Editing a minibinder against a Streptomycetaceae DUF6924 protein

The starting design is an 83-residue minibinder with three helices, and its target is a DUF6924 domain-containing protein from Streptomycetaceae, or possibly one domain of it. Every structure and outcome here is computed, and none has been tested in the laboratory.

Target sequence: MTRSLPDTRRRGELVPVVFRTDYADDRVWQEVRTALDEPDDFGEKESWLVDDPAWHGATVDDVLTAVLADEHLGEDLSVVFVADEVTMGSPLRALLAVTTLTRADCEDEAEYAALTEHGRVFRTEPQGVHPISVNLELANMDFEDFSASAAVAPERVFRADWRAAL

Starting design: MDFFFEEFAENFKALFAEFADDSGFDTEEFDFDPDDPEEFAEWMTEFLEKFEEYLAESDDEDLVEKGARIARRFLRKFNRRFR

Predicted complex (target, then binder):
């Protein structure tokens, strides 16, 4: 019953990590992948995917345990994304963004509480995956900046055009 | 060259330069070898110590809070990579 990760040494720098945890319908998953790969003004996007049926039904805690235990991902990631049953059933194909922040990263409980005020997860459109991941990995923003934004967004889903909103 | 450290260093410089304009905290030119992550780490540690001392003497509560959050964010990310 051991779930495994692909070779994490082959993840490109700043490339977002996405776990697929619902395997009921490959056609819907292909729609999610297409949306994740949608080019932006800076060129083609790449995502590092965990796409193995052994991960079917994995919880957020299962995903975080694997990420934080991996030598490379545990050092590098500030956030991980999950394409779960909700993603596959949502018209927006909204992925779950999951903070990798631990209490050990923080000076005290007050810092941890402030950085997790809006929870340890939020939903994002697939187009938000890359900007969220890059901004967090480079320490440009905190996860809380995005989770707070999602909390007041329509349907509580972060939208990729948050800086260029009409 | 390590693409991550180059991008991290440029982002770090940009954020603190912008903050320095707002706060009056003057940063001298960042002097480290971008191809040497350990030299960057030493420089960043020394810079953050100076910045925290600067904040400790400020009576501008909003500036101190903003600066502390930025400094803590970079330290958390840095410690994760070097621990």
């Amino acid at each position: 019953m051991t779930r495994s990760l692909p070779d994490t040494r082959r993840r490109g720098e700043l490339v977002p990590v996405v776990f697929r945890t619902d395997y009921a319908d490959d056609r819907v998953w292909q729609e999610v992948r297409t949306a994740l790969d949608e080019p932006d003004d800076f060129g083609e996007k790449e995502s590092w995917l965990v796409d193995d049926p052994a991960w079917h039904g994995a919880t957020v805690d299962d995903v975080l345990t694997a990420v934080l235990a991996d030598e490379h991902l545990g050092e590098d990631l500030s956030v991980v994304f999950v394409a779960d049953e909700v993603t596959m059933g949502s018209p927006l194909r909204a992925l779950l963004a999951v903070t990798t922040l631990t209490r050990a990263d923080c000076e005290d409980e007050a810092e941890y509480a402030a950085l997790t005020e809006h929870g340890r997860v939020f939903r994002t459109e697939p187009q938000g995956v890359h900007p969220i991941s890059v901004n967090l990995e480079l320490a440009n923003m905190d996860f809380e900046d995005f989770s707070a934004s999602a909390a007041v967004a329509p349907e509580r889903v972060f939208r990729a055009d948050w800086r260029a909103a009409l | 060259m390590d693409f991550f450290f180059e991008e991290f260093a440029e982002n770090f410089k940009a954020l603190f330069a912008e903050f320095a304009d707002d706060s009056g905290f003057d940063t001298e030119e960042f002097d480290f070898d971008p191809d040497d992550p350990e030299e960057f780490a030493e420089w960043m540690t020394e810079f953050l110590e100076k910045f925290e001392e600067y904040l400790a003497e400020s009576d501008d509560e909003d500036l101190v809070e903003k600066g502390a959050r930025i400094a803590r964010r970079f330290l958390r990310k840095f410690n994760r990579r070097f621990r």

The binder meets the target with its first and third helices. On helix 1, F4, E7 and F8 gather around target L138, N11 hydrogen-bonds to that leucine's backbone, and F3 lies against target E13 and L14. On helix 3, F74 rests on target A139, while R72, R73, R76, K77, R80 and R81 face an acidic surface that includes target D76, D105, E111, E137 and D142. Each step edits the best binder so far, called the template.

What does M1S/F74H do to the starting design? It is expected to hurt. The new serine at the binder's N-terminus hydrogen-bonds to target E13, while binder F4 loses its backbone hydrogen bond to that residue. H74 still lies against target A139, though a polar imidazole may suit an alanine methyl group less well than a phenyl ring does. Either edit could be responsible, and neither is kept.

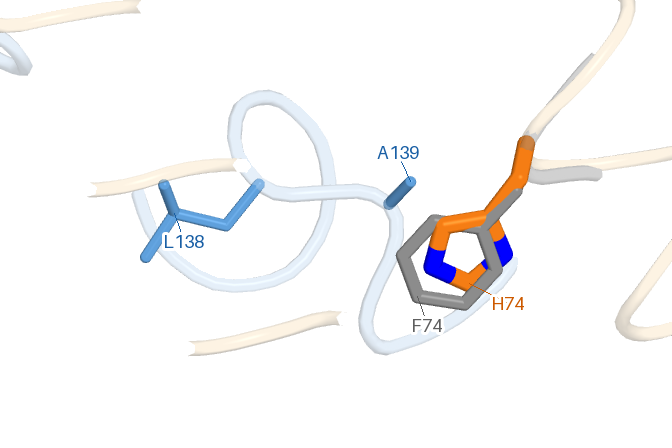
F74H beside target L138 and A139, with the old side chain gray, the new one orange and the target's residues blue. Here and below, any dashes link polar atoms that lie close in one sampled model; the text follows the consensus of the predictions, so the two can differ.

How does M1S/T45N/R80K fare? Predicted affinity is higher, and this becomes the template. Neither S1 nor position 45 on helix 2 has a lasting contact with the target. On helix 3, K80 gives up the arginine's hydrogen bonds to the backbone of target G74, L77 and T100, but keeps the contact with target E75 and the salt bridge to target D105. Positive charge may therefore be enough here, although the contacts do not explain the gain.

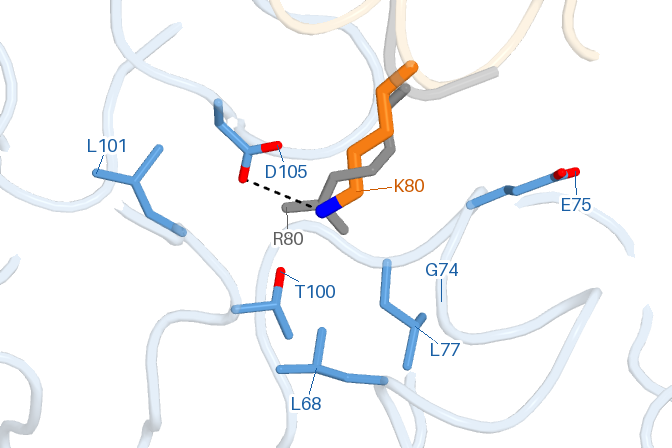
R80K among target G74, E75, L77, T100 and D105.

What follows from F8W/R81F? The modelled interface deteriorates sharply, so the template stands. W8 touches target L138 as the phenylalanine did, but no longer target A139. F81 trades a salt bridge with target D76 for contact with target E75, and nearby binder K80 loses its bridge to target D105. An uncharged ring among carboxylates is a plausible cause, though the bulkier tryptophan may contribute.

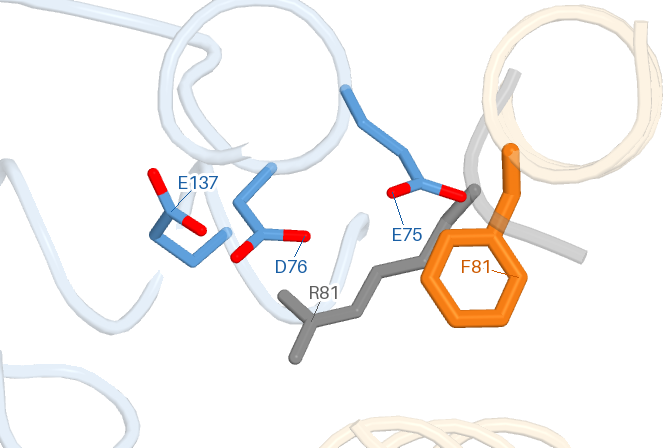
R81F near target E75, D76 and E137.

Does E7L/A41E help or hurt? It is expected to help, and both edits are carried forward. Position 7 on helix 1 lies against target L138 before and after, and leucine probably offers that nonpolar side chain a better partner than glutamate does. Binder D2 also ceases to sit close to the like charge of target E13. Position 41 on helix 2 stays off the interface, but its share of the gain cannot be separated out.

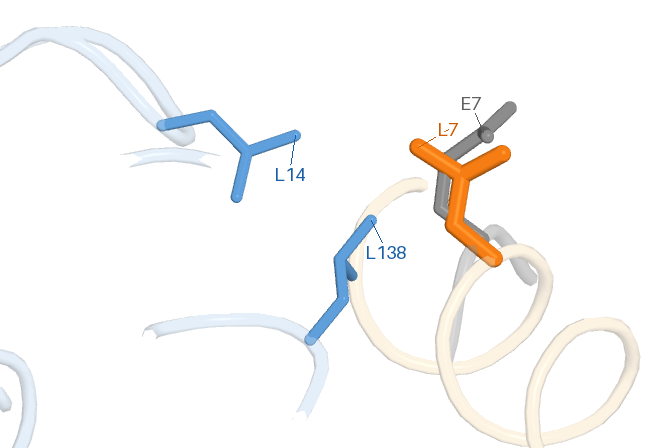
E7L next to target L14 and L138.

What is the effect of F8L/R73H? The pair is strongly disfavored by the calculation and is dropped. L8 maintains contact with target L138. In the template, R73 stretches along target A139 through D142, hydrogen-bonding to the backbone of target N140 and forming a salt bridge with target D142. Histidine finds hydrogen bonds to target D142 and the backbone of target L136 and M141, but the salt bridge is gone. A short, mostly neutral side chain seems a poor substitute, though the loss of the ring at position 8 may also matter.

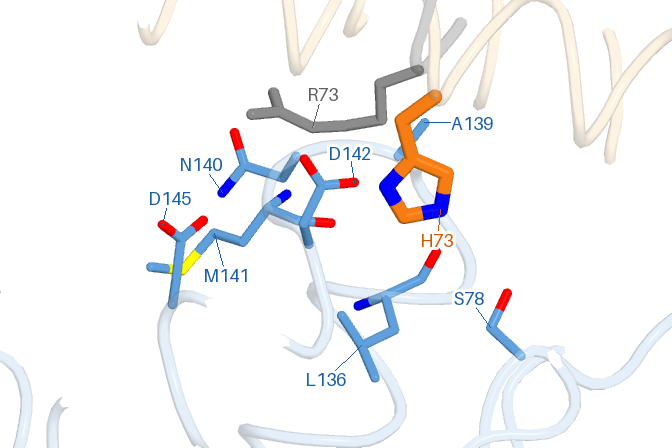
R73H with target L136, A139, N140, M141 and D142.

How does the design respond to F3E/E38D/Y54R? The combination is predicted to be neutral, and the template is retained. Position 3 loses its contact with target E13, while positions 38 and 54 on helix 2 have no regular target partner in either form. The ring of binder F3 thus appears dispensable, unless the other edits offset its loss.

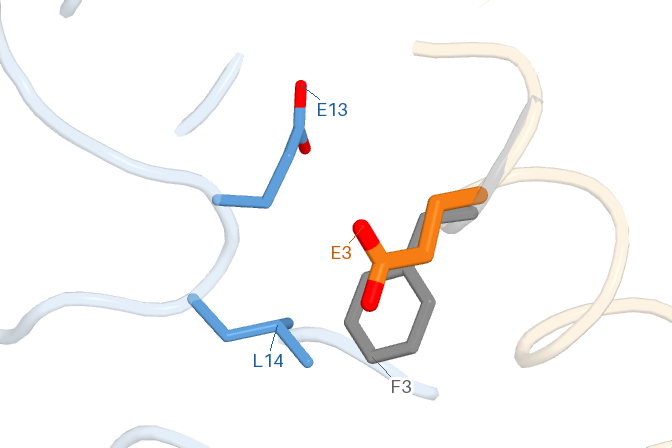
F3E alongside target E13 and L14.

What happens with N11L/K77H? Predicted affinity is much lower, and neither edit is adopted. L11 touches target L138 and N140, but its side chain cannot make the asparagine's hydrogen bond to the backbone of target L138. H77 keeps a hydrogen bond to target S78, switches its backbone partner from target D76 to L136, and leaves target E137. Binder K80 also loses its salt bridge to target D105. Both edits remove polar interactions, so either could account for the drop.

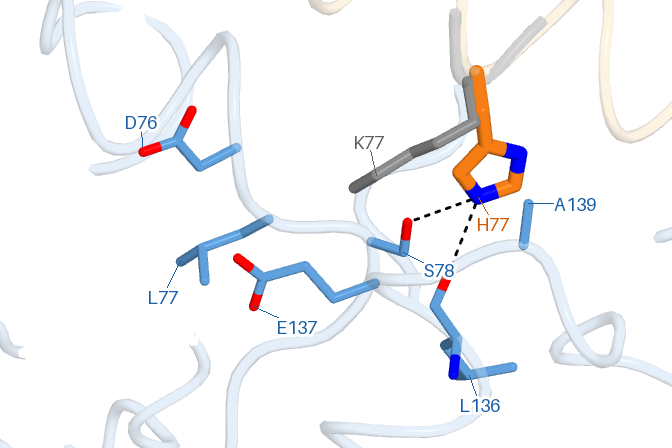
K77H amid target D76, S78, L136, E137 and A139.

Where does F74W/R81N leave the design? It is predicted to be strongly deleterious and is set aside. W74 stays on target A139 and adds a hydrogen bond to its backbone. N81 bonds to the backbone of target E75 but forfeits the arginine's salt bridges to target E13 and D76. Together with R81F, this suggests that position 81 needs its charge, although neither edit is tested alone.

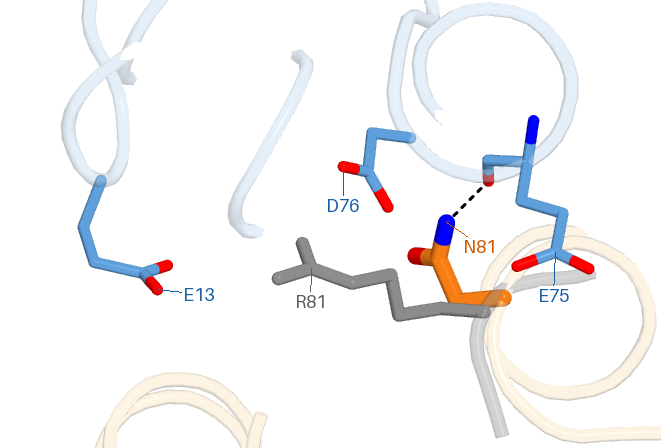
R81N facing target E13, E75 and D76.

What should be expected of F4T/N11Q/K80R? The modelled interface deteriorates greatly, and the template is unchanged. The small, polar T4 loses the phenylalanine's contacts with target L14, E137 and L138. Q11, a methylene longer than asparagine, no longer holds target L138 or N140, and binder F8 also comes away from target L138. R80 regains its hydrogen bonds to the target backbone, so the loosening of helix 1 looks the likelier cause.

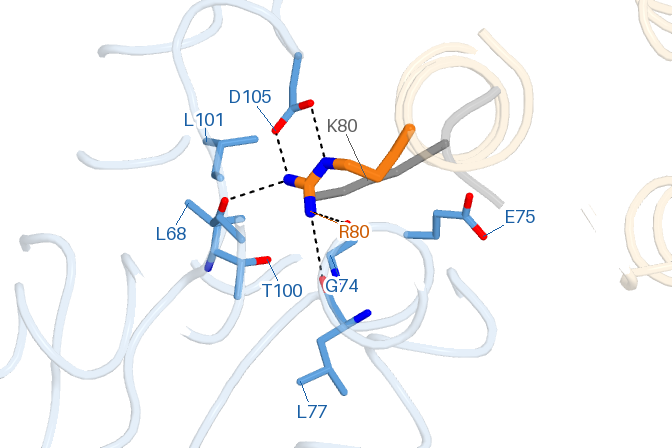
K80R surrounded by target G74, E75, L77, T100 and D105.

How does F4I/F74I compare with the template? Predicted affinity is about the same, so the edits are not taken up. I4 keeps target L14 and picks up target E13 in place of E137 and L138. I74 only grazes target A139, while binder F8 shifts from target L138 onto that alanine, perhaps compensating. At least in combination, these positions seem to tolerate nonpolar side chains without a ring.

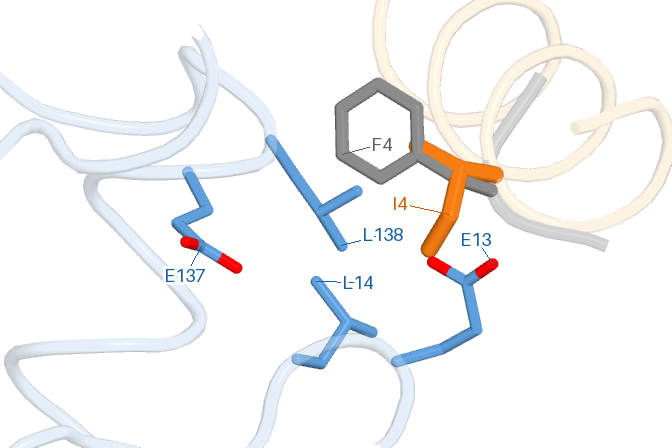
F4I with target E13, L14, E137 and L138.

What does the calculation make of N11S/L48Y? The pair is favored, and it joins the template. S11 preserves the hydrogen bond to the backbone of target L138 while dropping the contact with target N140. Asparagine and serine both make this bond, whereas leucine and glutamine do not, which suggests a place for a short polar side chain. Y48 on helix 2 does not engage the target but could act through the binder's fold, so the source of the gain remains open.

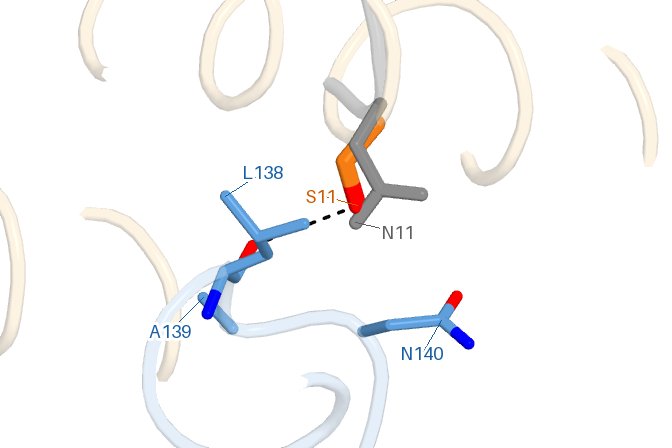
N11S beside target L138, A139 and N140.

What comes of E49D/F74H? It is expected to hurt a great deal and is discarded. Position 49 on helix 2 is off the interface, H74 remains on target A139, and binder R81 even gains a salt bridge to target E137. These contacts do not explain the loss. Aspartate's lower helix propensity and histidine's polarity are both possible reasons.

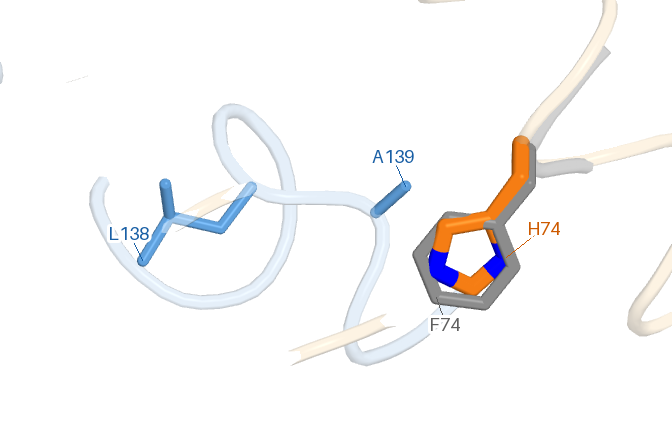
F74H near target L138 and A139.

How does F25I/E61P turn out? Predicted affinity is lower, and the template stays. Neither position 25, in a loop, nor position 61, early in helix 3, contacts the target consistently before or after. Any explanation must be indirect: isoleucine may alter the binder's internal packing, or proline may disturb the start of the helix that carries the basic residues.

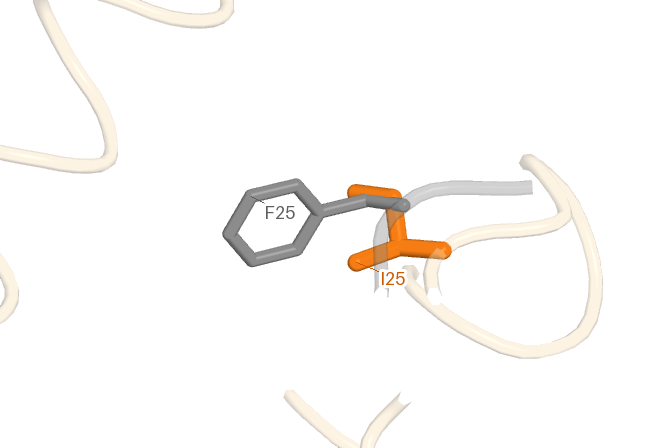
F25I, with no target residue close enough to be drawn.

What if the edits are F25I/M44I/F74H? This set is disfavored by the calculation and is not kept. I25 in the loop and I44 on helix 2 remain away from the interface, and H74 still meets target A139. Binder S11 gains a hydrogen bond to target N140, and binder F8 reaches target A139. Added contacts evidently need not improve a prediction, and the cost may lie in the fold or in the histidine.

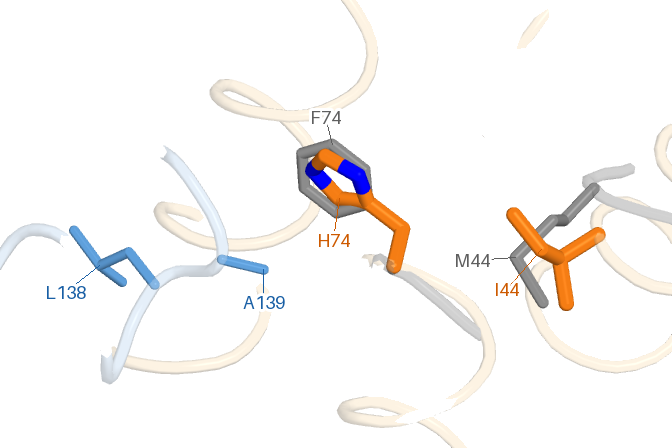
F74H and M44I, shown with target L138 and A139.

Which way does A17E/F51L/F74H move the prediction? The modelled interface deteriorates, leaving the template in place. Position 17 on helix 1 and position 51 on helix 2 have no stable target contact, and position 74 keeps target A139. With no contact lost, the cause is unclear, though replacing both phenylalanines could weaken the packing between the binder's helices.

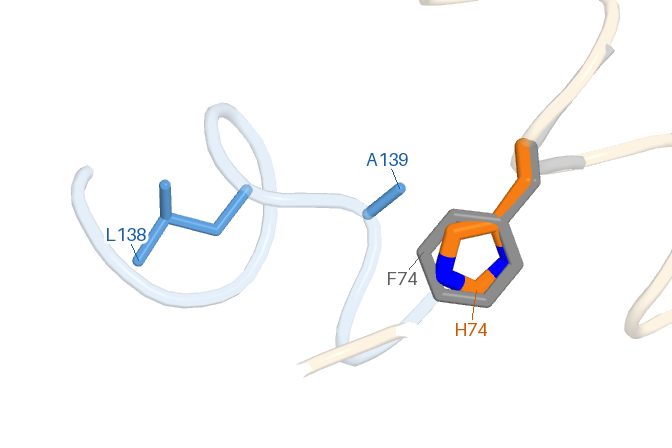
F74H next to target L138 and A139.

What is the result of F16L/F74H? It is predicted to be deleterious, and both edits are left behind. Position 16 on helix 1 is outside the interface with either side chain. H74 stays against target A139, but binder K77 slips off that residue. New links from binder S11 to target N140 and from binder R81 to target E137 apparently do not make up for whatever the edits cost.

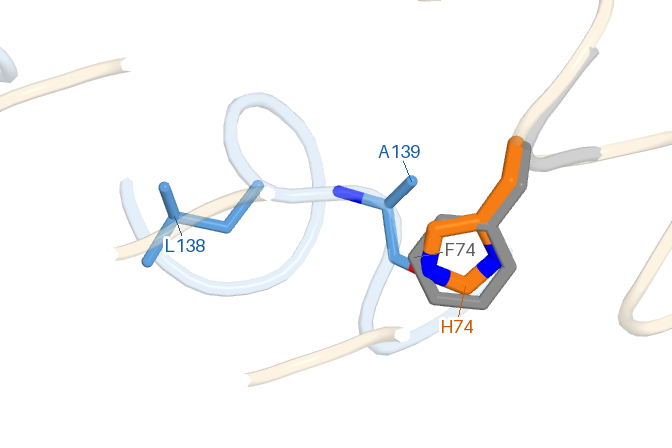
F74H alongside target L138 and A139.

How is the design affected by F47L/F74H? Predicted affinity is lower, so the template holds. Position 47 on helix 2 makes no persistent target contact. H74 now hydrogen-bonds to the backbone of target A139 as well as resting on it, while binder K77 again loses that alanine. Every step containing F74H is disfavored, whatever accompanies it, which casts suspicion on the histidine without isolating it.

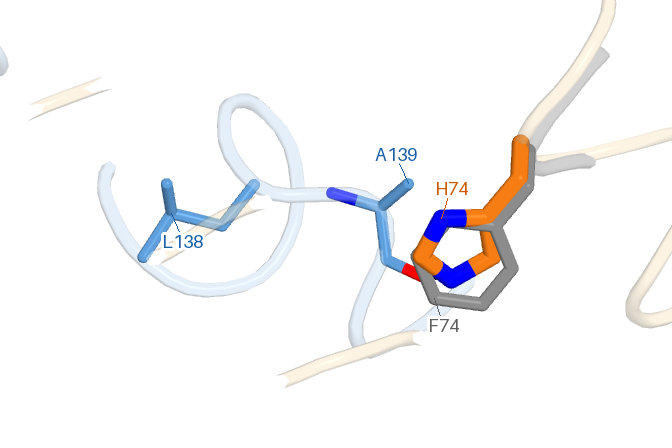
F74H with neighboring target residues L138 and A139.

The best design overall carries M1S/E7L/N11S/A41E/T45N/L48Y/R80K. The calculation favors it by a wide margin over the start and models its interface with confidence.

Final design: SDFFFELFAESFKALFAEFADDSGFDTEEFDFDPDDPEEFEEWMNEFYEKFEEYLAESDDEDLVEKGARIARRFLRKFNKRFR

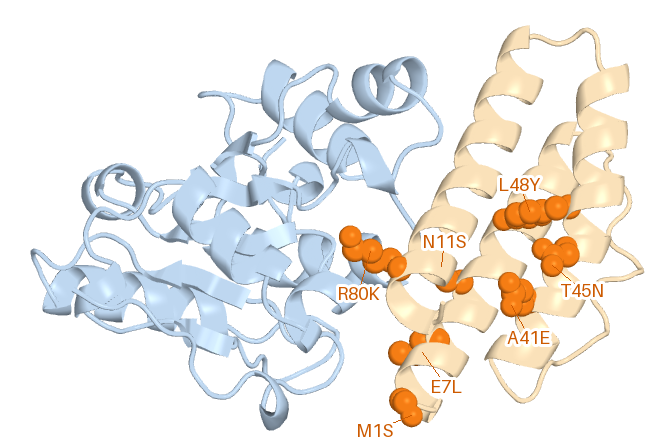
The whole final complex, with the target pale blue, the binder pale orange and the side chains that differ from the start as orange spheres.

What does this target want from a binder? The predictions favor a helix of long, positively charged side chains laid across its acidic surface. Binder R69 pairs with target D142 and D145, R72 with target E111, R73 with target D142, R76 with target E111 and D142, K80 with target D105, and R81 with target E13 and D76. Binder K77 adds hydrogen bonds to target S78 and the backbone of target D76. Around target L14, L138 and A139, the preference is for nonpolar partners: phenylalanine at binder positions 4, 8 and 74, with isoleucine tolerated at 4 and 74 together, and leucine at 7. Binder position 11 appears best served by a short hydrogen-bonding residue, serine or asparagine, that reaches the backbone of target L138.

The cautions all come from edits made in combination. The predictions weigh against removing the positive charge at binder positions 73, 77 or 81, against threonine at 4 or histidine at 74, against resizing the side chain at 8, and against a residue at 11 that gives up the hydrogen bond to the target's backbone.